The starting design is a nanobody modelled against a tetrapyrrole biosynthesis uroporphyrinogen III synthase domain-containing protein from Nitrososphaerota. Every structure and binding outcome here comes from computation, with nothing measured.

Target sequence: MGFKYESPNELMVVKLIEEINKGTIDVITFTSPPSAQGLFRIATNHSLEQSLERSLNAKVIVTVIGPSTRMILEENNVFVDVMPDIYKMGPMIKALSEFVKYGSYKDRL

Starting nanobody: EVQLVESGGGLVQTGDSLRLSCAASGSTFSENQFAWFRQAPGKQRELVARVNSLGNTDYADFAKVRFTISRDTAKQTVYLQMSSLRPEDTAVYYCAVLIGAFFYWGQGTQVTVSS

Backbone model:
């Protein structure tokens, strides 16, 4: 028997991963490399890495604020659906809204 | 600005192989994600395969065994190698590049697989 220390933040991230895998999350946004790295680190620590990759590539709209965050996703074999041309929150939300309105390829997966 | 021109479609028999090509012109080929989509008559356009700037690939379930996407940066070309073709693969196949929130599409190339 082993003991695993899990911080409150880690437990909330594990719950998020489980919701993603259940298909209850339609959109996820990543606004920083550390937050993206943290998600995948925690997934790996809980042996959820492959299921998370599959779920994010299937139905979830994966949105990133800019290229540094995109590279974290790509290094973890997750395809990015939305990235703004200006790497800020406003342009990111605008690009996401346009994808939801016009770029429909994932809402039919 | 990127322009995409698909080629390699045609009429083939069940069980045949076919390679589709997508010539991309523009300044940023190596940085972009590319995809192949298809649209059969009366159906919605669906993802077949995609390849990111690192060369990682992702496939729809129906394509995982029979189709291979690849990219050649020197030729600025994206390929879809299709094998063991079936009548249900009959569709217009589109090359696409993801820029921002939008795929920008080529004109499409018709693939027809007869019994």
């Amino acid at each position: 028997m082993g003991f695993k220390y899990e911080s409150p933040n880690e437990l909330m991230v594990v719950k998020l991963i489980e919701e993603i895998n259940k298909g209850t999350i339609d959109v996820i946004t990543f606004t920083s490399p550390p937050s993206a790295q943290g998600l995948f680190r925690i997934a790996t620590n809980h042996s959820l890495e492959q299921s998370l990759e599959r779920s994010l590539n299937a139905k979830v709209i994966v949105t990133v604020i800019g290229p540094s965050t995109r590279m974290i996703l790509e290094e973890n074999n997750v395809f990015v659906d939305v990235m703004p041309d200006i790497y800020k929150m406003g342009p990111m939300i605008k690009a996401l809204s346009e994808f939801v309105k016009y770029g429909s390829y994932k809402d039919r997966l | 600005e990127v322009q995409l021109v698909e080629s390699g479609g045609g009429l083939v028999q069940t069980g045949d192989s076919l390679r589709l090509s997508c010539a991309a012109s523009g300044s940023t080929f190596s940085e972009n994600q590319f995809a192949w989509f298809r649209q059969a008559p009366g159906k919605q356009r669906e993802l077949v395969a995609r390849v990111n700037s690192l060369g990682n690939t992702d496939y729809a379930d129906f394509a995982k065994v029979r189709f291979t996407i690849s990219r050649d940066t020197a030729k600025q070309t994206v390929y879809l190698q299709m094998s063991s073709l079936r009548p249900e693969d009959t569709a217009v196949y589109y090359c696409a590049v993801l820029i921002g929130a939008f795929f920008y599409w080529g004109q499409g190339t018709q693939v027809t697989v007869s019994s």

Numbering runs sequentially along each chain. The nanobody's Q33, R50, N52 and D58 gather around F79 in a target loop, with R50 also forming a salt bridge to target D81. CDR2 extends to the helix carrying M71, E74 and E75. In CDR3, A101 and F102 lie against a helix running through target E98, F99 and Y102, while F103 joins framework F37 against target Y105.

Each trial mutates the best design so far, called the parent.

## Trial 1: R50K and L54F

Carrying R50K and L54F in CDR2, the nanobody is predicted to fall far behind the parent. R50 had touched target F79 and D81 and hydrogen-bonded to the N57 backbone, while L54 rested on M71, E74 and E75. The variant has no reliable pose. Lysine keeps the charge but lacks arginine's flat, branched tip, and phenylalanine adds bulk, so either could be responsible.

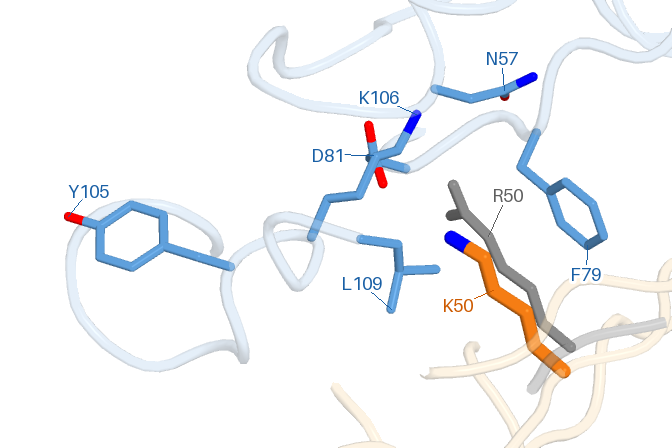
R50K near target N57, F79 and D81, with the old side chain gray, the new one orange and target residues blue. Dashes in these pictures mark polar contacts in a single prediction; only those that persist from model to model count as bonds in the text.

## Trial 2: L98K

The L98K variant is expected to bind more tightly and becomes the parent. This CDR3 leucine only grazed target V80 and D81. Lysine lies against D81 and hydrogen-bonds to its backbone and to target Y105. A long, positive hydrogen-bond donor seems to suit this acidic spot, even though the nanobody's Q33 and S53 lose their hydrogen bonds.

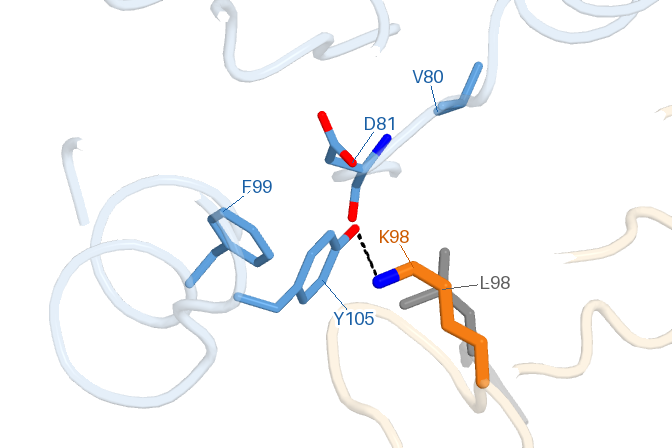
L98K beside target V80, D81 and Y105.

## Trial 3: T57Q, D58H and F103V

Together, T57Q, D58H and F103V are predicted to lower affinity sharply. In CDR2, T57 had brushed target F79 and D58 had sat against N57 and F79, while F103 in CDR3 covered Y105. Valine would offer that tyrosine less surface, but without a dependable pose the three effects cannot be separated.

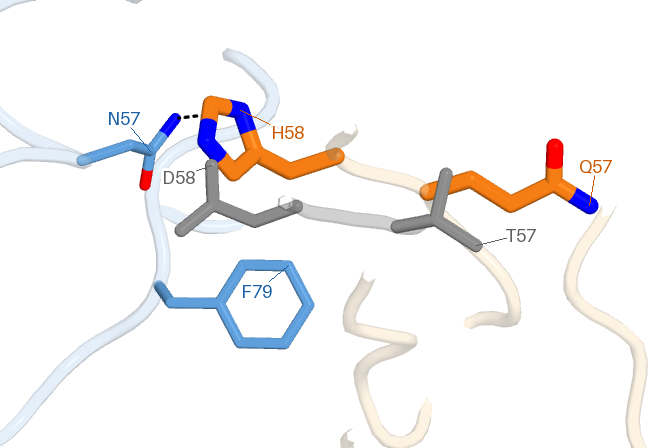
T57Q and D58H near target N57 and F79.

## Trial 4: R50P

With R50P alone, the nanobody does far worse in the prediction and finds no convincing placement. Proline can supply neither the salt bridge to target D81 nor the hydrogen bond to N57. It may also distort the nanobody's strand, so lost contacts need not be the whole explanation.

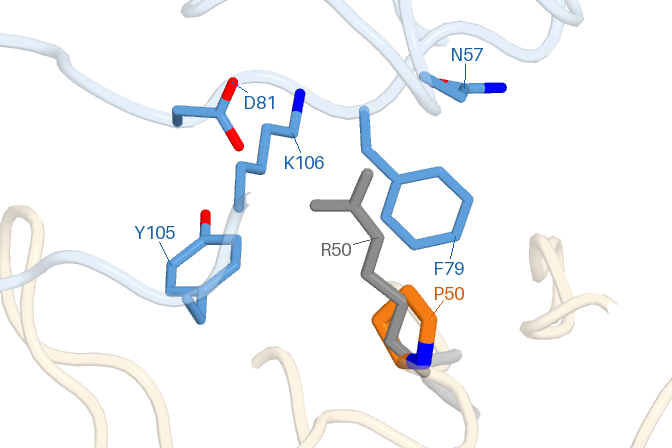
R50P laid onto the parent's pose, near target N57, F79 and D81.

## Trial 5: K98E

K98E gives much weaker predicted binding, with no credible pose. Glutamate cannot donate lysine's hydrogen bond to the target's D81 backbone, and it brings negative charge toward that aspartate. Since the original neutral leucine allowed a pose, repulsion is a plausible cause.

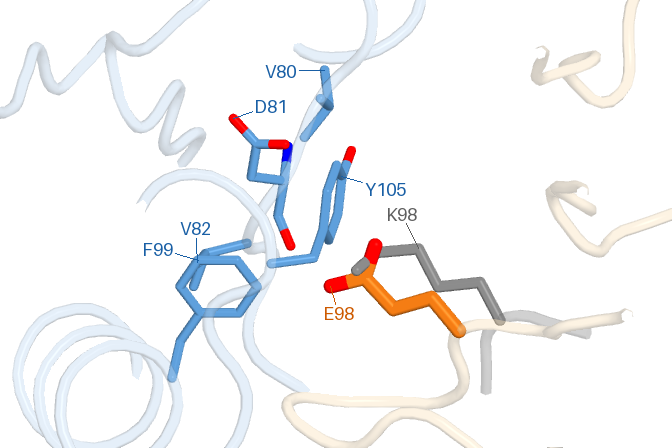
K98E beside target D81 and Y105.

## Trial 6: R50I and S53D

R50I with S53D cuts the computed affinity steeply and leaves the pose uncertain. Isoleucine removes R50's polar links to target N57 and D81. Aspartate puts an acid where serine had lightly touched target E74, and either change could hurt.

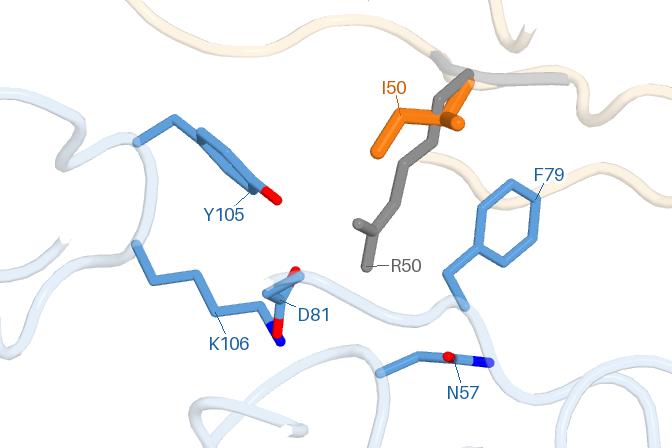
R50I laid onto the parent's pose, near target N57, F79 and D81.

## Trial 7: F103Y

The F103Y nanobody underperforms the parent in modelled binding. Phenylalanine had rested on target Y105, but tyrosine makes no lasting contact, and framework F37 loses Y105 too. CDR2 regains contacts with target E74 and E75, apparently too little to compensate. The added hydroxyl may fit poorly in this aromatic cluster.

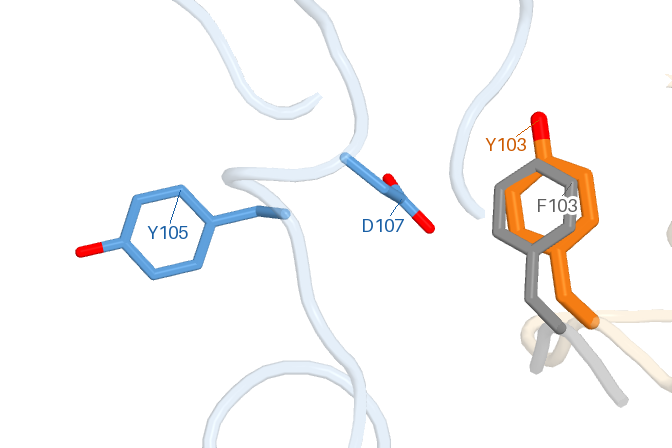
F103Y near target Y105 and D107.

## Trial 8: R50Y, N56R and F102K

Combining R50Y, N56R and F102K is predicted to weaken binding greatly. The mutations replace R50's partnership with target D81, N56's hydrogen bonds to N77 and the E74 backbone, and F102's packing against E98, Y102 and G103. No trustworthy pose emerges to show which matters most.

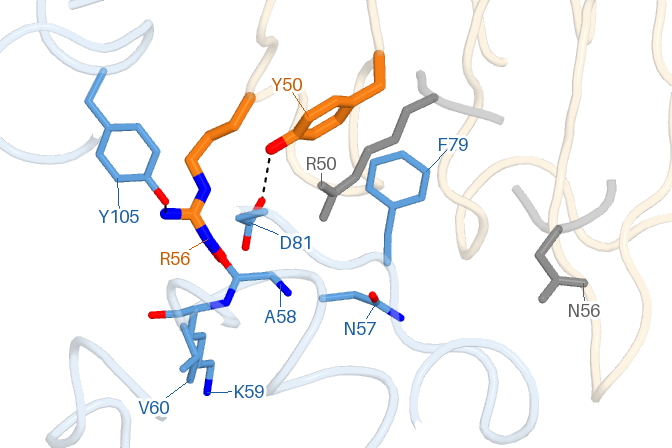
R50Y and N56R near target N57, F79 and D81.

## Trial 9: L54F and F103M

L54F with F103M brings a large drop in predicted affinity, and the model cannot settle on a pose. A rigid ring replaces the leucine against target E74, while a flexible chain replaces the ring against Y105. L54F has now appeared in two poor variants, though never alone.

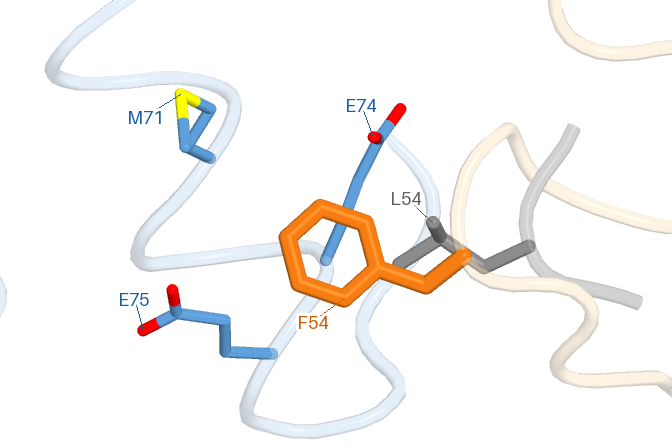
L54F beside target M71, E74 and E75.

## Trial 10: R50K and F102V

The design with R50K and F102V trails the parent badly in the prediction and lacks a reliable pose. Lysine may be unable to span target N57 and D81 as arginine does. Valine also shrinks the side chain lying against target E98, Y102 and G103.

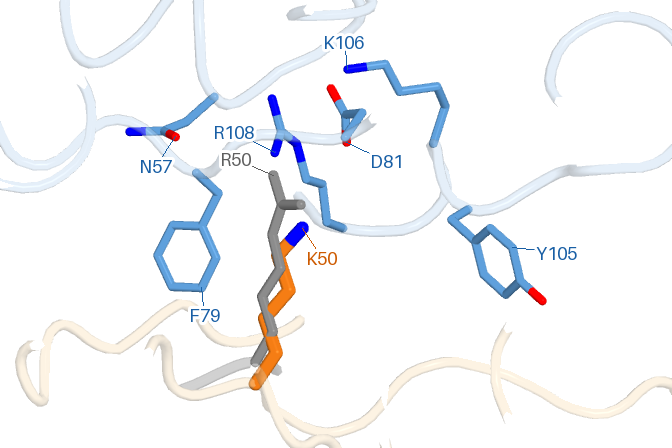
R50K near target N57, F79, D81 and K106.

## Trial 11: V51K and K98H

The V51K and K98H variant is expected to bind far less tightly, with no clear placement. V51 in CDR2 only skimmed target F79, but a charge there might disturb the nanobody's own packing. Histidine, shorter and mostly neutral, is unlikely to reproduce K98's bonds to target D81 and Y105.

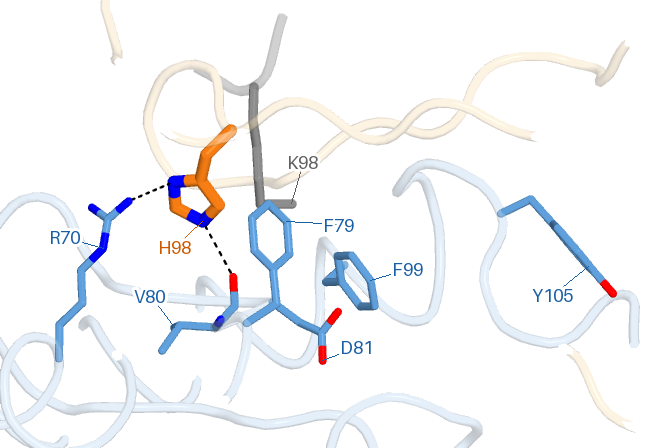
K98H beside target V80, D81 and Y105.

## Trial 12: R50K and F102Y

R50K with F102Y sharply reduces the modelled affinity, and the pose is again unresolved. This time the nanobody keeps a ring where F102 met target E98 and Y102. Suspicion therefore grows that R50's contacts need arginine, although R50K is never tested alone.

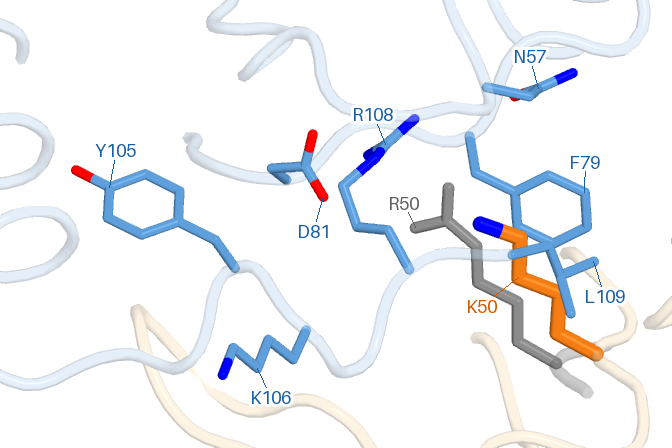
R50K near target N57, F79, D81 and Y105.

## Trial 13: N52G, S53Q and F102W

With N52G, S53Q and F102W, computed binding falls well below the parent's, though a pose survives. Tryptophan keeps F102's target partners, and glutamine lies more fully against E74 than serine did. Glycine gives up most of N52's contact with F79, and the nanobody's N56 loses its bond to the E74 backbone. Those losses may explain the drop, but no mutation is isolated.

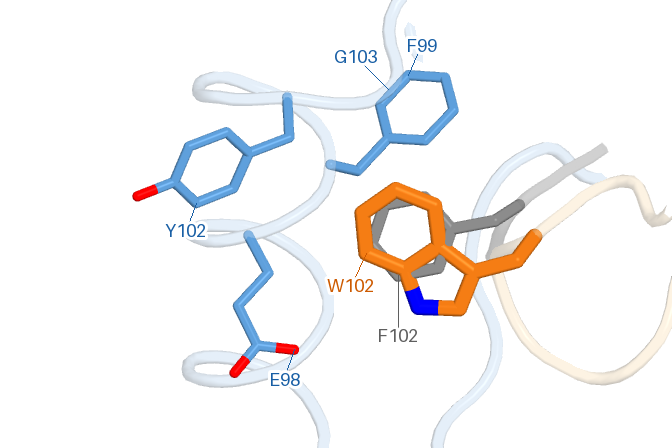
F102W against target E98, Y102 and G103.

## Trial 14: N56G and G100S

The variant with N56G and G100S is predicted to bind more tightly and becomes the parent. Glycine gives up N56's hydrogen bonds to target E74 and N77, while serine gives a previously unengaged CDR3 position a bond to the target's M83 backbone.

The pose shifts. The nanobody's Q33 and S53 recover their bonds to target V80 and E74, and R50 loses its salt bridge. Either the new bond or a more flexible CDR2 could drive the gain.

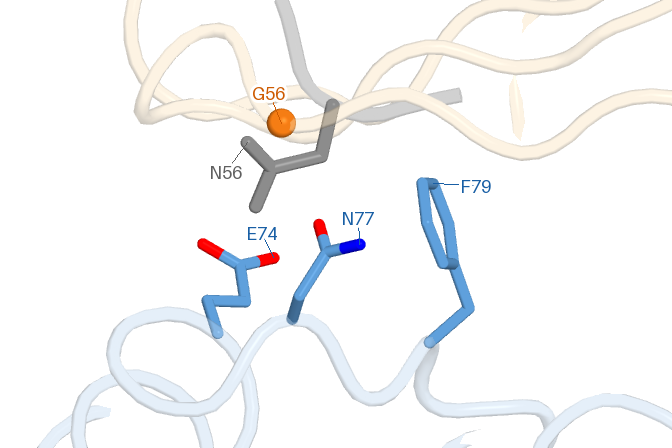
N56G near target E74, N77 and F79.

## Trial 15: N32Q, V51I and T57G

N32Q, V51I and T57G are expected to leave affinity about the same, so the parent stays. Position 32 in CDR1 has no steady target contact either way, and isoleucine grazes F79 as valine did. T57's backbone bond to target N77 gives way to a light touch, with no evident net cost.

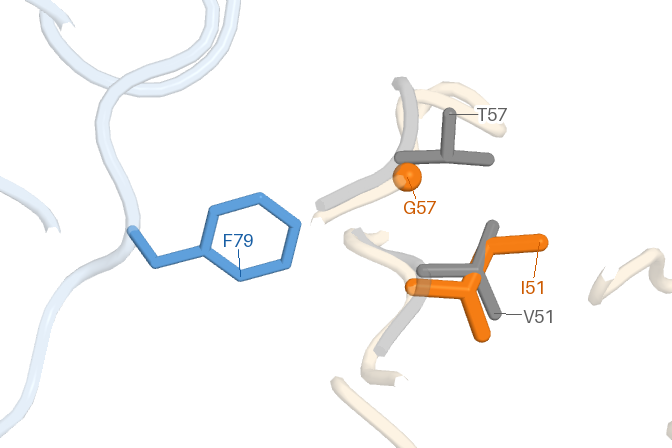
T57G and V51I near target F79.

## Trial 16: V51I, T57G and I99G

Carrying V51I, T57G and I99G, the nanobody outperforms the parent in the prediction, and all three mutations are kept. Positions 51 and 57 behave as in trial 15, which points tentatively to I99G in CDR3.

Neither residue at 99 makes steady target contact, so any effect is probably indirect, perhaps letting the loop relax. R50 regains its salt bridge to target D81 and K98 settles against Y105, while A101 loses target V82.

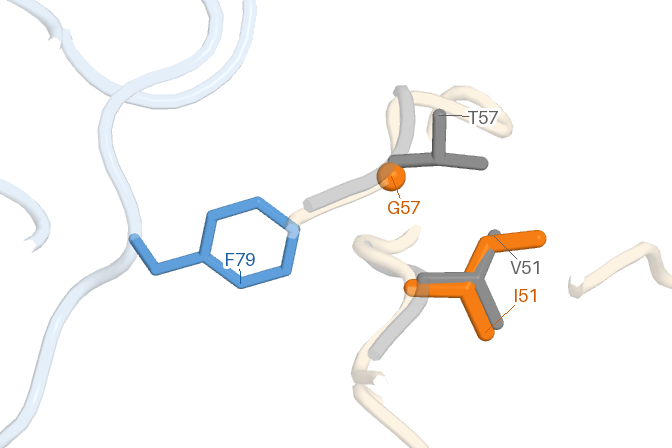
T57G and V51I beside target F79.

## What this target wants

The best design comes from trial 16 and carries V51I, N56G, T57G, L98K, I99G and G100S. It has a confidently modelled interface and is predicted to bind far better than the start.

Final nanobody: EVQLVESGGGLVQTGDSLRLSCAASGSTFSENQFAWFRQAPGKQRELVARINSLGGGDYADFAKVRFTISRDTAKQTVYLQMSSLRPEDTAVYYCAVKGSAFFYWGQGTQVTVSS

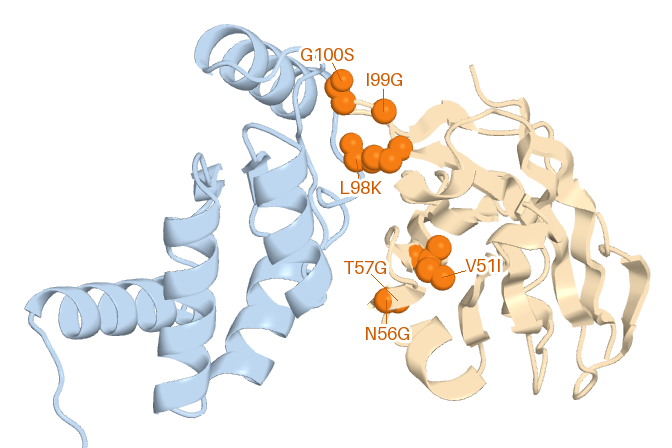
The final complex, with the target pale blue, the nanobody pale orange and side chains that differ from the start as orange spheres.

The predictions favor positive hydrogen-bond donors around target D81, with arginine at binder position 50 and lysine at 98. Every variant replacing R50 fares far worse, though only proline is tried alone. They also favor phenylalanine at 103, working with F37 against target Y105.

Elsewhere the evidence comes from combined mutations and modelled contacts. The binder's Q33, N52 and D58 surround target F79, S53 and L54 meet the E74 helix, and F102 covers target E98 and Y102. A small polar serine at 100 ends up bonding to the target's M83 backbone and to D85. Glycine is accommodated at binder positions 56, 57 and 99.

The predictions argue most directly against an acid at 98, proline at 50 and tyrosine at 103. More tentatively, they discourage any other replacement for R50, a bulky ring at 54 and removing the side chain at 52.